Nanobody mutations against a Streptomyces anti-sigma factor antagonist

The target is an anti-sigma factor antagonist from Streptomyces: MADTPSPGRHGRQSEQTRHGRLSVVRSAVDGVRVVALHGEIDHAVKDEFHQALIPEDGTPPPRTVVDLSDVTFMDSSGINVFIAAHHTVKEAAGWLRIAAPSESVLRVIQLIGLDAVIPCHPTLEQARTA

The starting binder is a nanobody: EVQLVESGGRLVRTGGSLRLSCAASGFTFSLAAMGWFRQAPGKEREVVAAISGNGDRTWHADSVKGRFTISRDNAKNTVYLQMNSLKPEDTAVYYCAADQIDLDGGSLQEYWGQGTQVTVSS

The two are predicted to dock like this:
């Protein structure tokens, strides 16, 4: 049963009002788009995640760092989104880089070999300046 | 056609050992990450172990670490799960899975076997 969002007090909420458990914060530093993600990346949020990686303004070439420092979980659905976004960004002569994945997220990245396709860096600053 | 065919599942006693095999065909095996998953009755499927395409990276779930070992033989297109010190809670259908990056298509290709039953009796 889904929890009801409440203008007053309630104890919990459910999936309905919090479509997936992903939030996105966008910023830009020195011509590099920074997409900071918070929460879990799985099948339930893959469309939202994919749209976050695709630049809206259309200014080529897109230069994007995805900050995973607050991502607590990622499965193969997230890997698939990264591959699709990389394909799109590369066609626009841009690049996509990953910053600060947790140990568990980095393990998935390395097992599947995504880090051979999309550069991964331990920190946001390293990814921005690579 | 891609095929993943698991074998080796059977009834074993607590404390026993068993080796599962998964024979792969229809894709470039050495480029695919391989995994073993399991699903016990009434439970969700869970990942047990995974191995990178060239075999240089492995991962095992905490519940099986030290008891199970994933390995692969790329010359035989086969991935294995060596299961030692088996417990009744290891009873499940075990599935082989493959993930391969398709750079040209911009996607991750996923393949699954049909599973092999492992039953651990007291």
């Amino acid at each position: 049963m889904a929890d009801t969002p409440s203008p007053g007090r309630h104890g919990r909420q459910s999936e309905q009002t919090r479509h997936g458990r992903l939030s996105v914060v966008r910023s830009a530093v020195d011509g590099v788009r920074v997409v900071a993600l918070h929460g879990e990346i799985d099948h339930a949020v893959k469309d939202e995640f994919h749209q976050a990686l695709i630049p809206e303004d259309g200014t080529p070439p897109p230069r994007t760092v995805v900050d995973l420092s607050d991502v607590t979980f990622m499965d193969s659905s997230g890997i698939n989104v990264f591959i699709a976004a990389h394909h799109t960004v590369k066609e626009a002569a841009g690049w996509l880089r990953i910053a600060a994945p947790s140990e568990s997220v980095l393990r998935v990245i390395q097992l599947i070999g995504l880090d051979a396709v999309i550069p991964c860096h331990p920190t946001l600053e390293q990814a921005r300046t690579a | 056609e891609v095929q993943l065919v698991e074998s080796g599942g059977r009834l074993v006693r607590t404390g026993g050992s068993l080796r599962l095999s998964c024979a792969a065909s229809g894709f470039t095996f050495s480029l695919a990450a391989m995994g073993w998953f399991r699903q016990a009755p009434g439970k969700e499927r869970e990942v047990v172990a995974a191995i990178s395409g060239n075999g240089d990276r492995t991962w095992h779930a905490d519940s099986v670490k030290g008891r199970f070992t994933i390995s692969r033989d790329n010359a035989k297109n086969t991935v294995y799960l060596q299961m030692n010190s088996l417990k009744p809670e290891d009873t499940a259908v075990y599935y082989c899975a493959a993930d391969q990056i398709d750079l040209d298509g911009g996607s991750l290709q996923e393949y699954w076997g049909q599973g092999t039953q492992v039953t651990v009796s007291s």

The site is mostly helical, with a hydrophobic patch formed by target Ile79, Ile83, Leu111, Ile112 and Val117. The binder's CDR1 meets target Ile112, CDR2 meets Arg107, Gln110 and Leu111, and CDR3 lies across the patch and neighboring Asn80. Numbering is sequential along each chain, not by antibody convention.

Each candidate mutates the template, the best binder so far. Mutated residues are the binder's, and the residues they touch are the target's. All structures and outcomes are computed, not measured.

Candidate 1 combines Ala50Met, Asp104Ser and Leu108His. Ala50 grazes Leu111 and Asp104 grazes His87, while Leu108 rests against Ile79, Asn80, Ile83 and Ile112, with a backbone hydrogen bond to Asn80. The variant is dropped, as it is predicted to bind far worse. It has no reliable placement on the target. A polar ring may suit the isoleucines poorly, but no mutation is isolated.

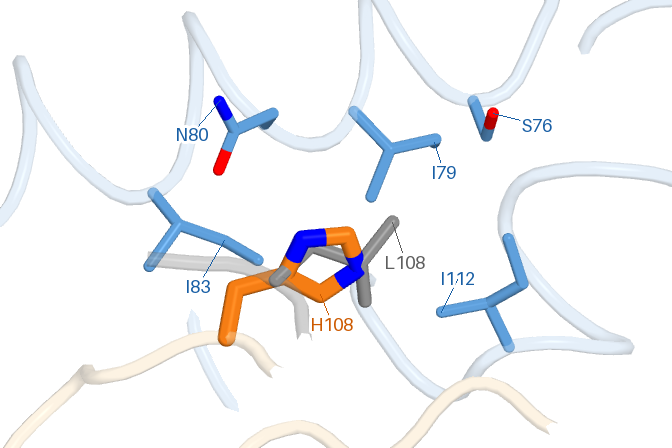
Leu108His near target Ser76, Ile79, Asn80, Ile83 and Ile112, with the old side chain gray, the new orange and target residues blue. The close-ups each come from a single predicted structure, whose polar contacts are dashed; a bond that most other predictions lack is treated as absent in the text.

Candidate 2 carries Ala50Leu, Ser52Asn and Ile101Thr. Ala50 and Ser52 lie by Leu111, and Ile101 presses against Ile83, Ile112 and Val117. Modelled engagement is much weaker than the template's. The new contacts are uncertain, though threonine would offer the patch less hydrophobic surface.

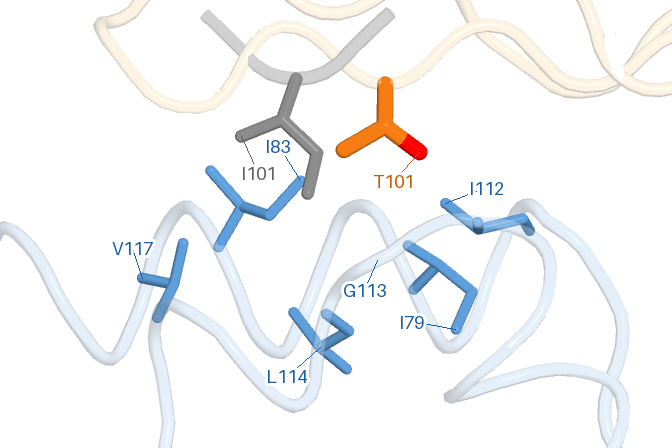
Ile101Thr near target Ile83, Ile112 and Val117.

Candidate 3 makes Arg57Thr, Gly106Tyr and Leu108Asp. Arg57 hydrogen-bonds to Gln110, Gly106 skims Ile83, Ala84 and His87, and Leu108 covers the isoleucines. Predicted binding worsens sharply. No dependable complex emerges, and burying a charge at position 108 is one plausible cause.

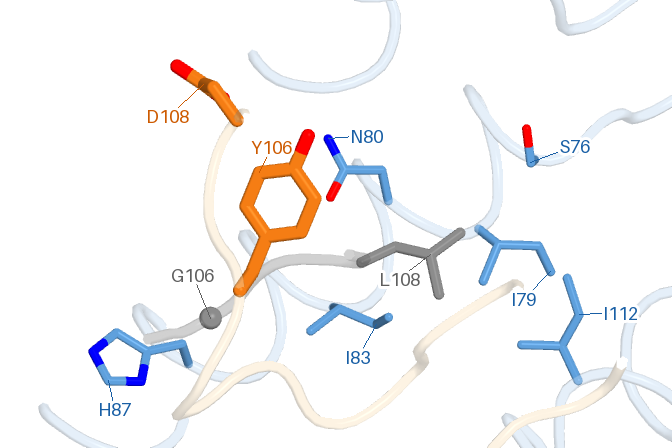
Leu108Asp and Gly106Tyr near target Ile79, Ile83, His87 and Ile112.

Candidate 4 is Asp104Arg, at a residue just reaching His87. Given this mutation, the binder is expected to bind far worse. Its placement is unresolved. The faint original contact does not explain the loss, although reversing the charge might disturb CDR3.

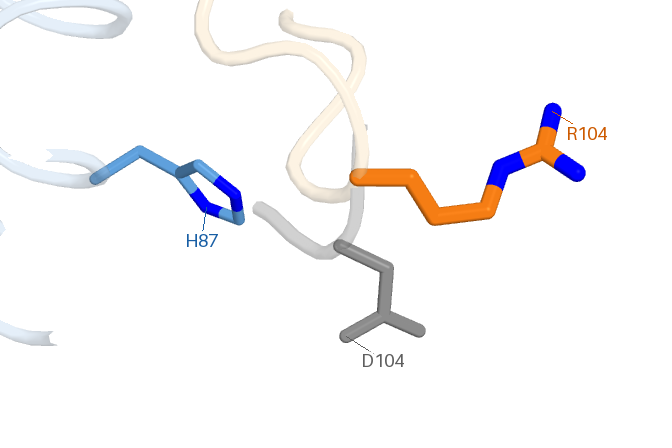
Asp104Arg near target His87.

Candidate 5 is Asp102Asn, where the aspartate brushes Ile83. The computed consequence for complex formation is a large loss. No trustworthy contacts remain to inspect. Since asparagine is similar in size, the negative charge may matter, perhaps for loop shape.

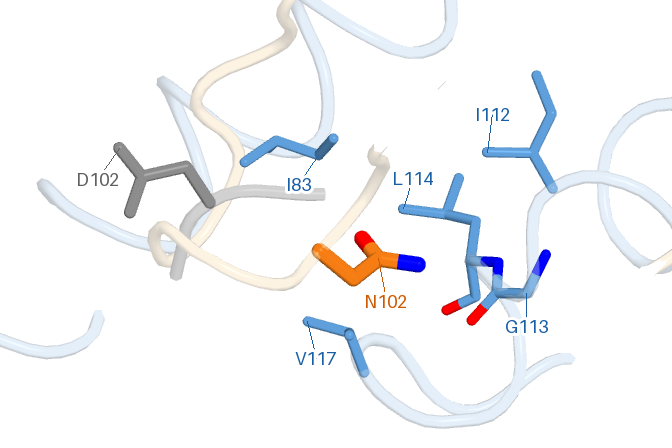
Asp102Asn near target Ile83, Ile112 and Val117.

Candidate 6 joins Ile101Val, Gly106Leu and Ser107Asn. Ile101 sits on the patch, Gly106 skims its edge, and Ser107 lightly meets Asn80 and Ile83. This variant is discarded, with far weaker predicted binding. Its docking is uncertain. Trimming one side chain while enlarging two others may spoil the loop's fit.

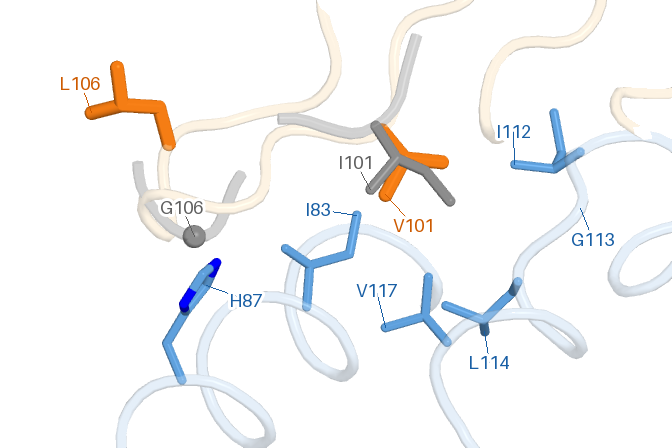
Ile101Val and Gly106Leu near target Ile83, His87, Ile112 and Val117.

Candidate 7 is Ser107Asn alone, beside Asn80 and Ile83. It is modelled to engage much less strongly than the template. No convincing arrangement appears, and the serine's marginal contacts do not explain why.

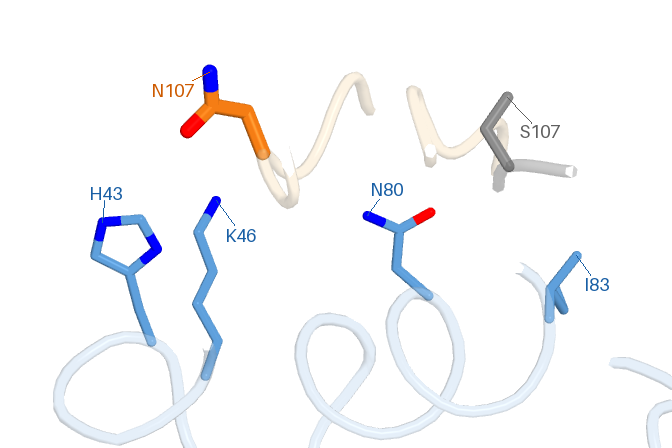
Ser107Asn near target His43, Lys46, Asn80 and Ile83.

Candidate 8 is Ser52Asn alone, where serine rests on Leu111. Predicted binding falls steeply. The complex is poorly defined, possibly because asparagine needs more room. This mutation could by itself account for candidate 2.

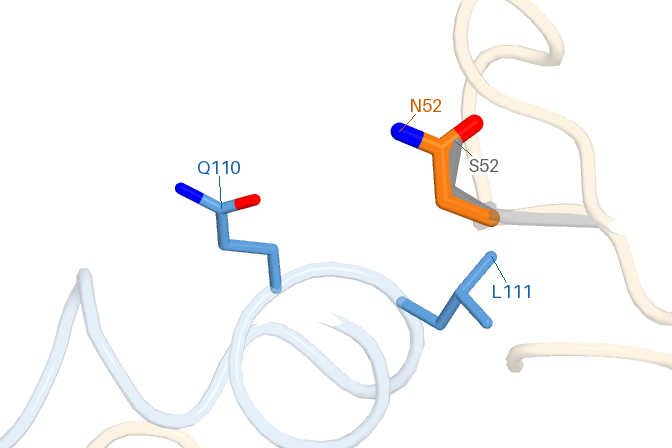
Ser52Asn near target Gln110 and Leu111.

Candidate 9 carries Ser52Thr, Ile101Thr and Ser107Asp, at residues facing Leu111, the patch and Asn80, respectively. With these, the binder is expected to bind far worse. Its position is unsettled. Crowding at 52 or added polarity at 101 could contribute.

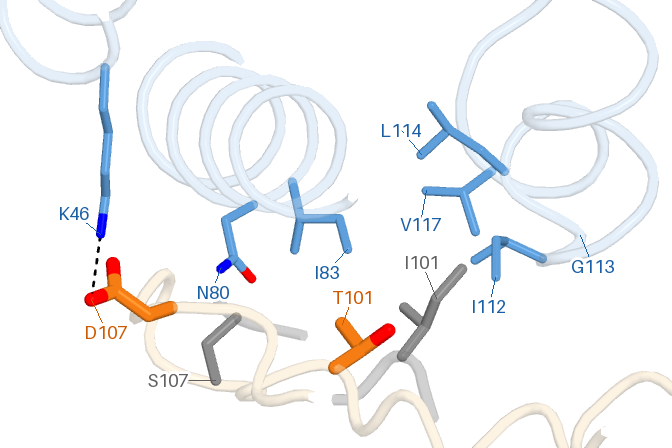
Ile101Thr and Ser107Asp near target Asn80, Ile83, Ile112 and Val117.

Candidate 10 combines Ala33His, Leu108Asn and Glu110His. Ala33 sits against Ile112, Leu108 spans the isoleucines, and Glu110 grazes Ser76. The result is a large predicted loss of binding. There is no credible geometry to read, but polar groups at 33 and 108 probably suit Ile112 poorly.

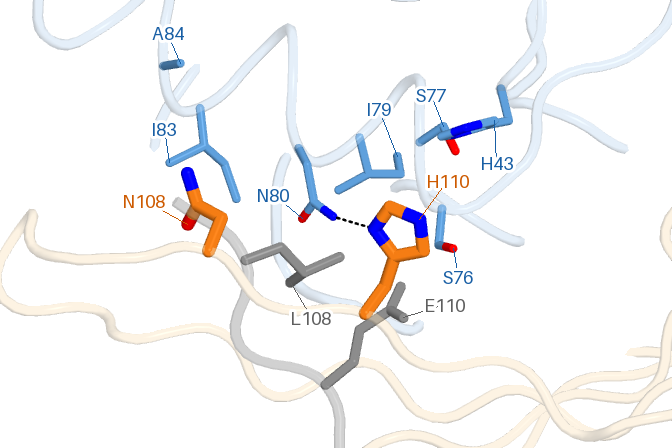
Leu108Asn and Glu110His near target Ser76, Ile79, Asn80 and Ile83.

Candidate 11 is Gly106Tyr alone, where glycine skims Ile83, Ala84 and His87. The variant is dropped for weaker predicted binding. The tyrosine lies against His87 and the binder shifts, so its Ile101 gains target Leu114 while its Leu108 loses packing against Asn80 and Ile83. The ring seems to be accommodated at the leucine's expense.

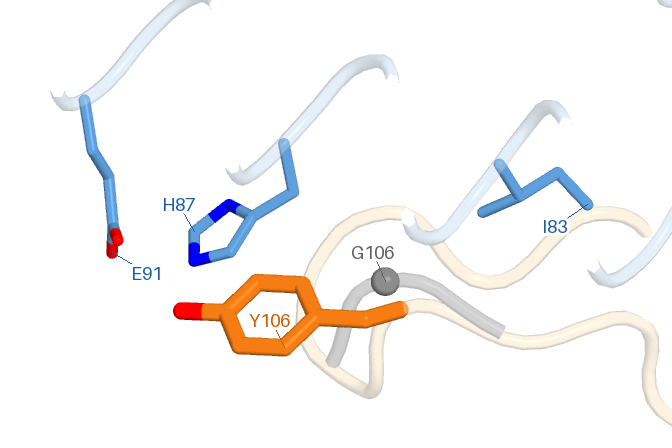
Gly106Tyr near target Ile83, His87 and Glu91.

Candidate 12 is Gly105Arg, at a CDR3 position without consistent target contact. It is predicted to engage more strongly than the template and replaces it. The arginine only brushes His87, which hardly explains the gain. Replacing a flexible glycine may steady the loop.

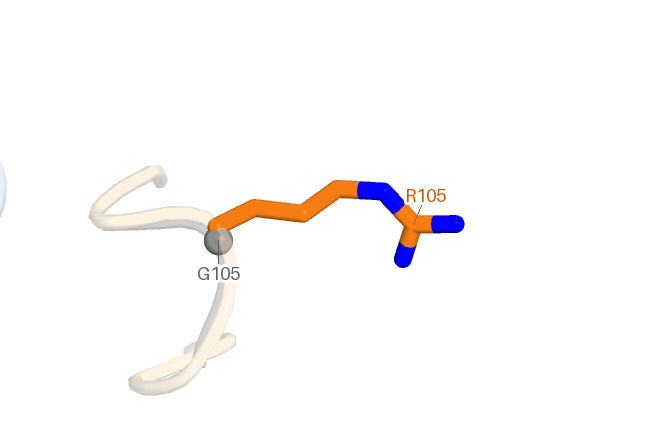
Gly105Arg, with no target residue close enough to draw.

Candidate 13 adds Glu110Asp to the Arg105 template, shortening a side chain that grazes Ser76. Predicted binding worsens. The binder shifts, with its aspartate just reaching target Pro7, and target Ile112 now packs with Asp99 instead of Leu108. Trading a hydrophobic partner for a charged one is a likely cost.

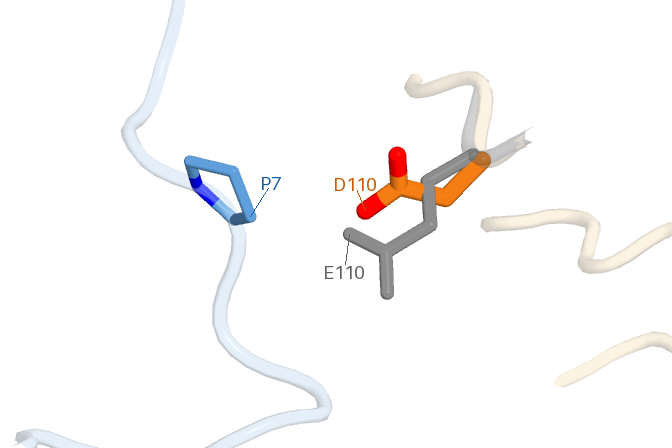
Glu110Asp near target Pro7.

Candidate 14 makes Arg57Tyr, Asp104Tyr and Leu108Met. In this template Arg57 hydrogen-bonds to Gln110, Asp104 has a backbone hydrogen bond to His87, and Leu108 also reaches Ser76. So mutated, the binder is expected to bind far worse. It cannot be placed reliably. Lost hydrogen bonding or a poorer fit at 108 could be responsible.

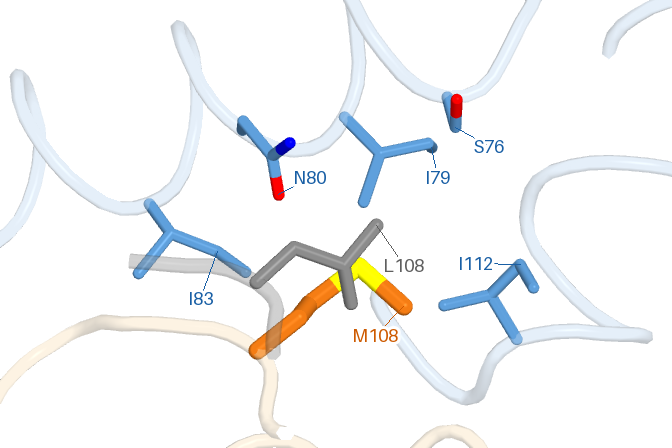
Leu108Met near target Ser76, Ile79, Asn80, Ile83 and Ile112.

Candidate 15 carries Ile51Tyr, Ile101Pro and Leu108Val. Ile51 brushes Leu111, Ile101 contacts Ile83, Ile112, Leu114 and Val117, and Leu108 covers the adjoining surface. Computed complex formation suffers a large loss. No clear binding mode emerges. Proline and valine may reach the patch poorly, though their effects are not isolated.

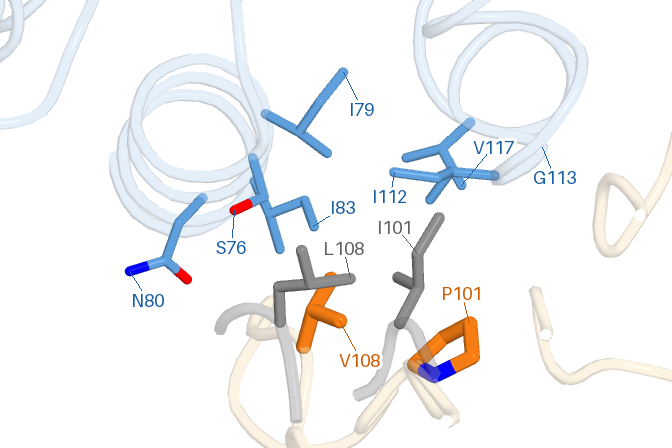
Leu108Val and Ile101Pro near target Ile79, Ile83, Ile112 and Val117.

Candidate 16 combines Thr58Ile, Asp99Phe and Ser107Asn. Thr58 has no lasting contact, Asp99 grazes Ile112, and Ser107 lightly meets Asn80 and Ile83. The variant is predicted to bind better and is kept. The binder shifts, Ile58 brushes Leu111, Phe99 rests against Ser76, and Asn107 retains the serine's light contacts. Added hydrophobic surface may help, but no mutation can be credited alone. Ser107Asn, damaging in candidate 7, appears to depend on its surroundings.

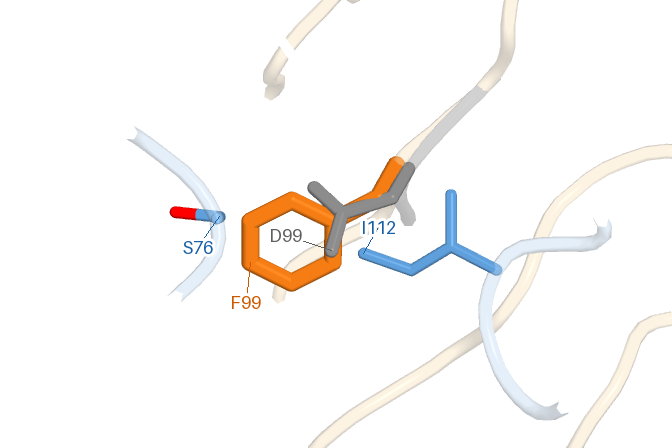
Asp99Phe near target Ser76 and Ile112.

The best design, predicted to bind far better than the start through a confidently modelled interface, carries Thr58Ile, Asp99Phe, Gly105Arg and Ser107Asn: EVQLVESGGRLVRTGGSLRLSCAASGFTFSLAAMGWFRQAPGKEREVVAAISGNGDRIWHADSVKGRFTISRDNAKNTVYLQMNSLKPEDTAVYYCAAFQIDLDRGNLQEYWGQGTQVTVSS

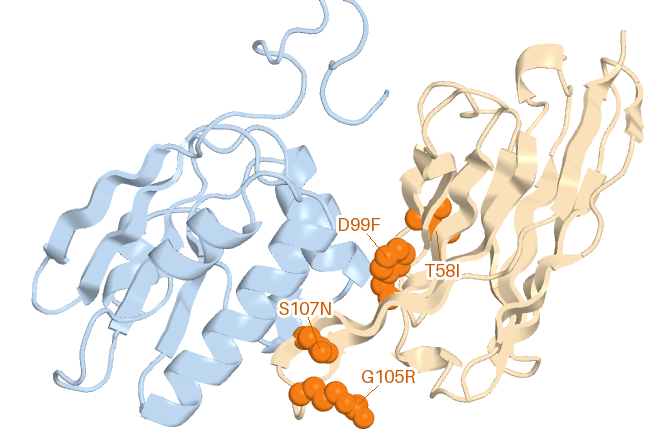
The final complex, with the target pale blue, the binder pale orange and the mutated side chains as orange spheres.

The predictions favor a binder that covers the hydrophobic patch with branched aliphatic side chains: Ile101 on target Ile83, Ile112 and Val117, Leu103 on Val117, and Leu108 among the isoleucines. Small binder residues at 33, 50 and 52 fit against target Leu111 and Ile112, and binder Trp59 lies on Arg107. Binder Arg57 hydrogen-bonds to Gln110, while backbone hydrogen bonds link binder Asp104, Gly106 and Leu108 to target His87, Ala84 and Asn80, respectively.

They also favor arginine at binder position 105 and the combination of Ile58, Phe99 and Asn107, all at positions with little initial contact. They disfavor Ser52Asn, Asp102Asn, Asp104Arg, Gly106Tyr, Glu110Asp, and Ser107Asn alone in the starting binder. Every candidate replacing Ile101 or Leu108 fares far worse in prediction, although always alongside other mutations.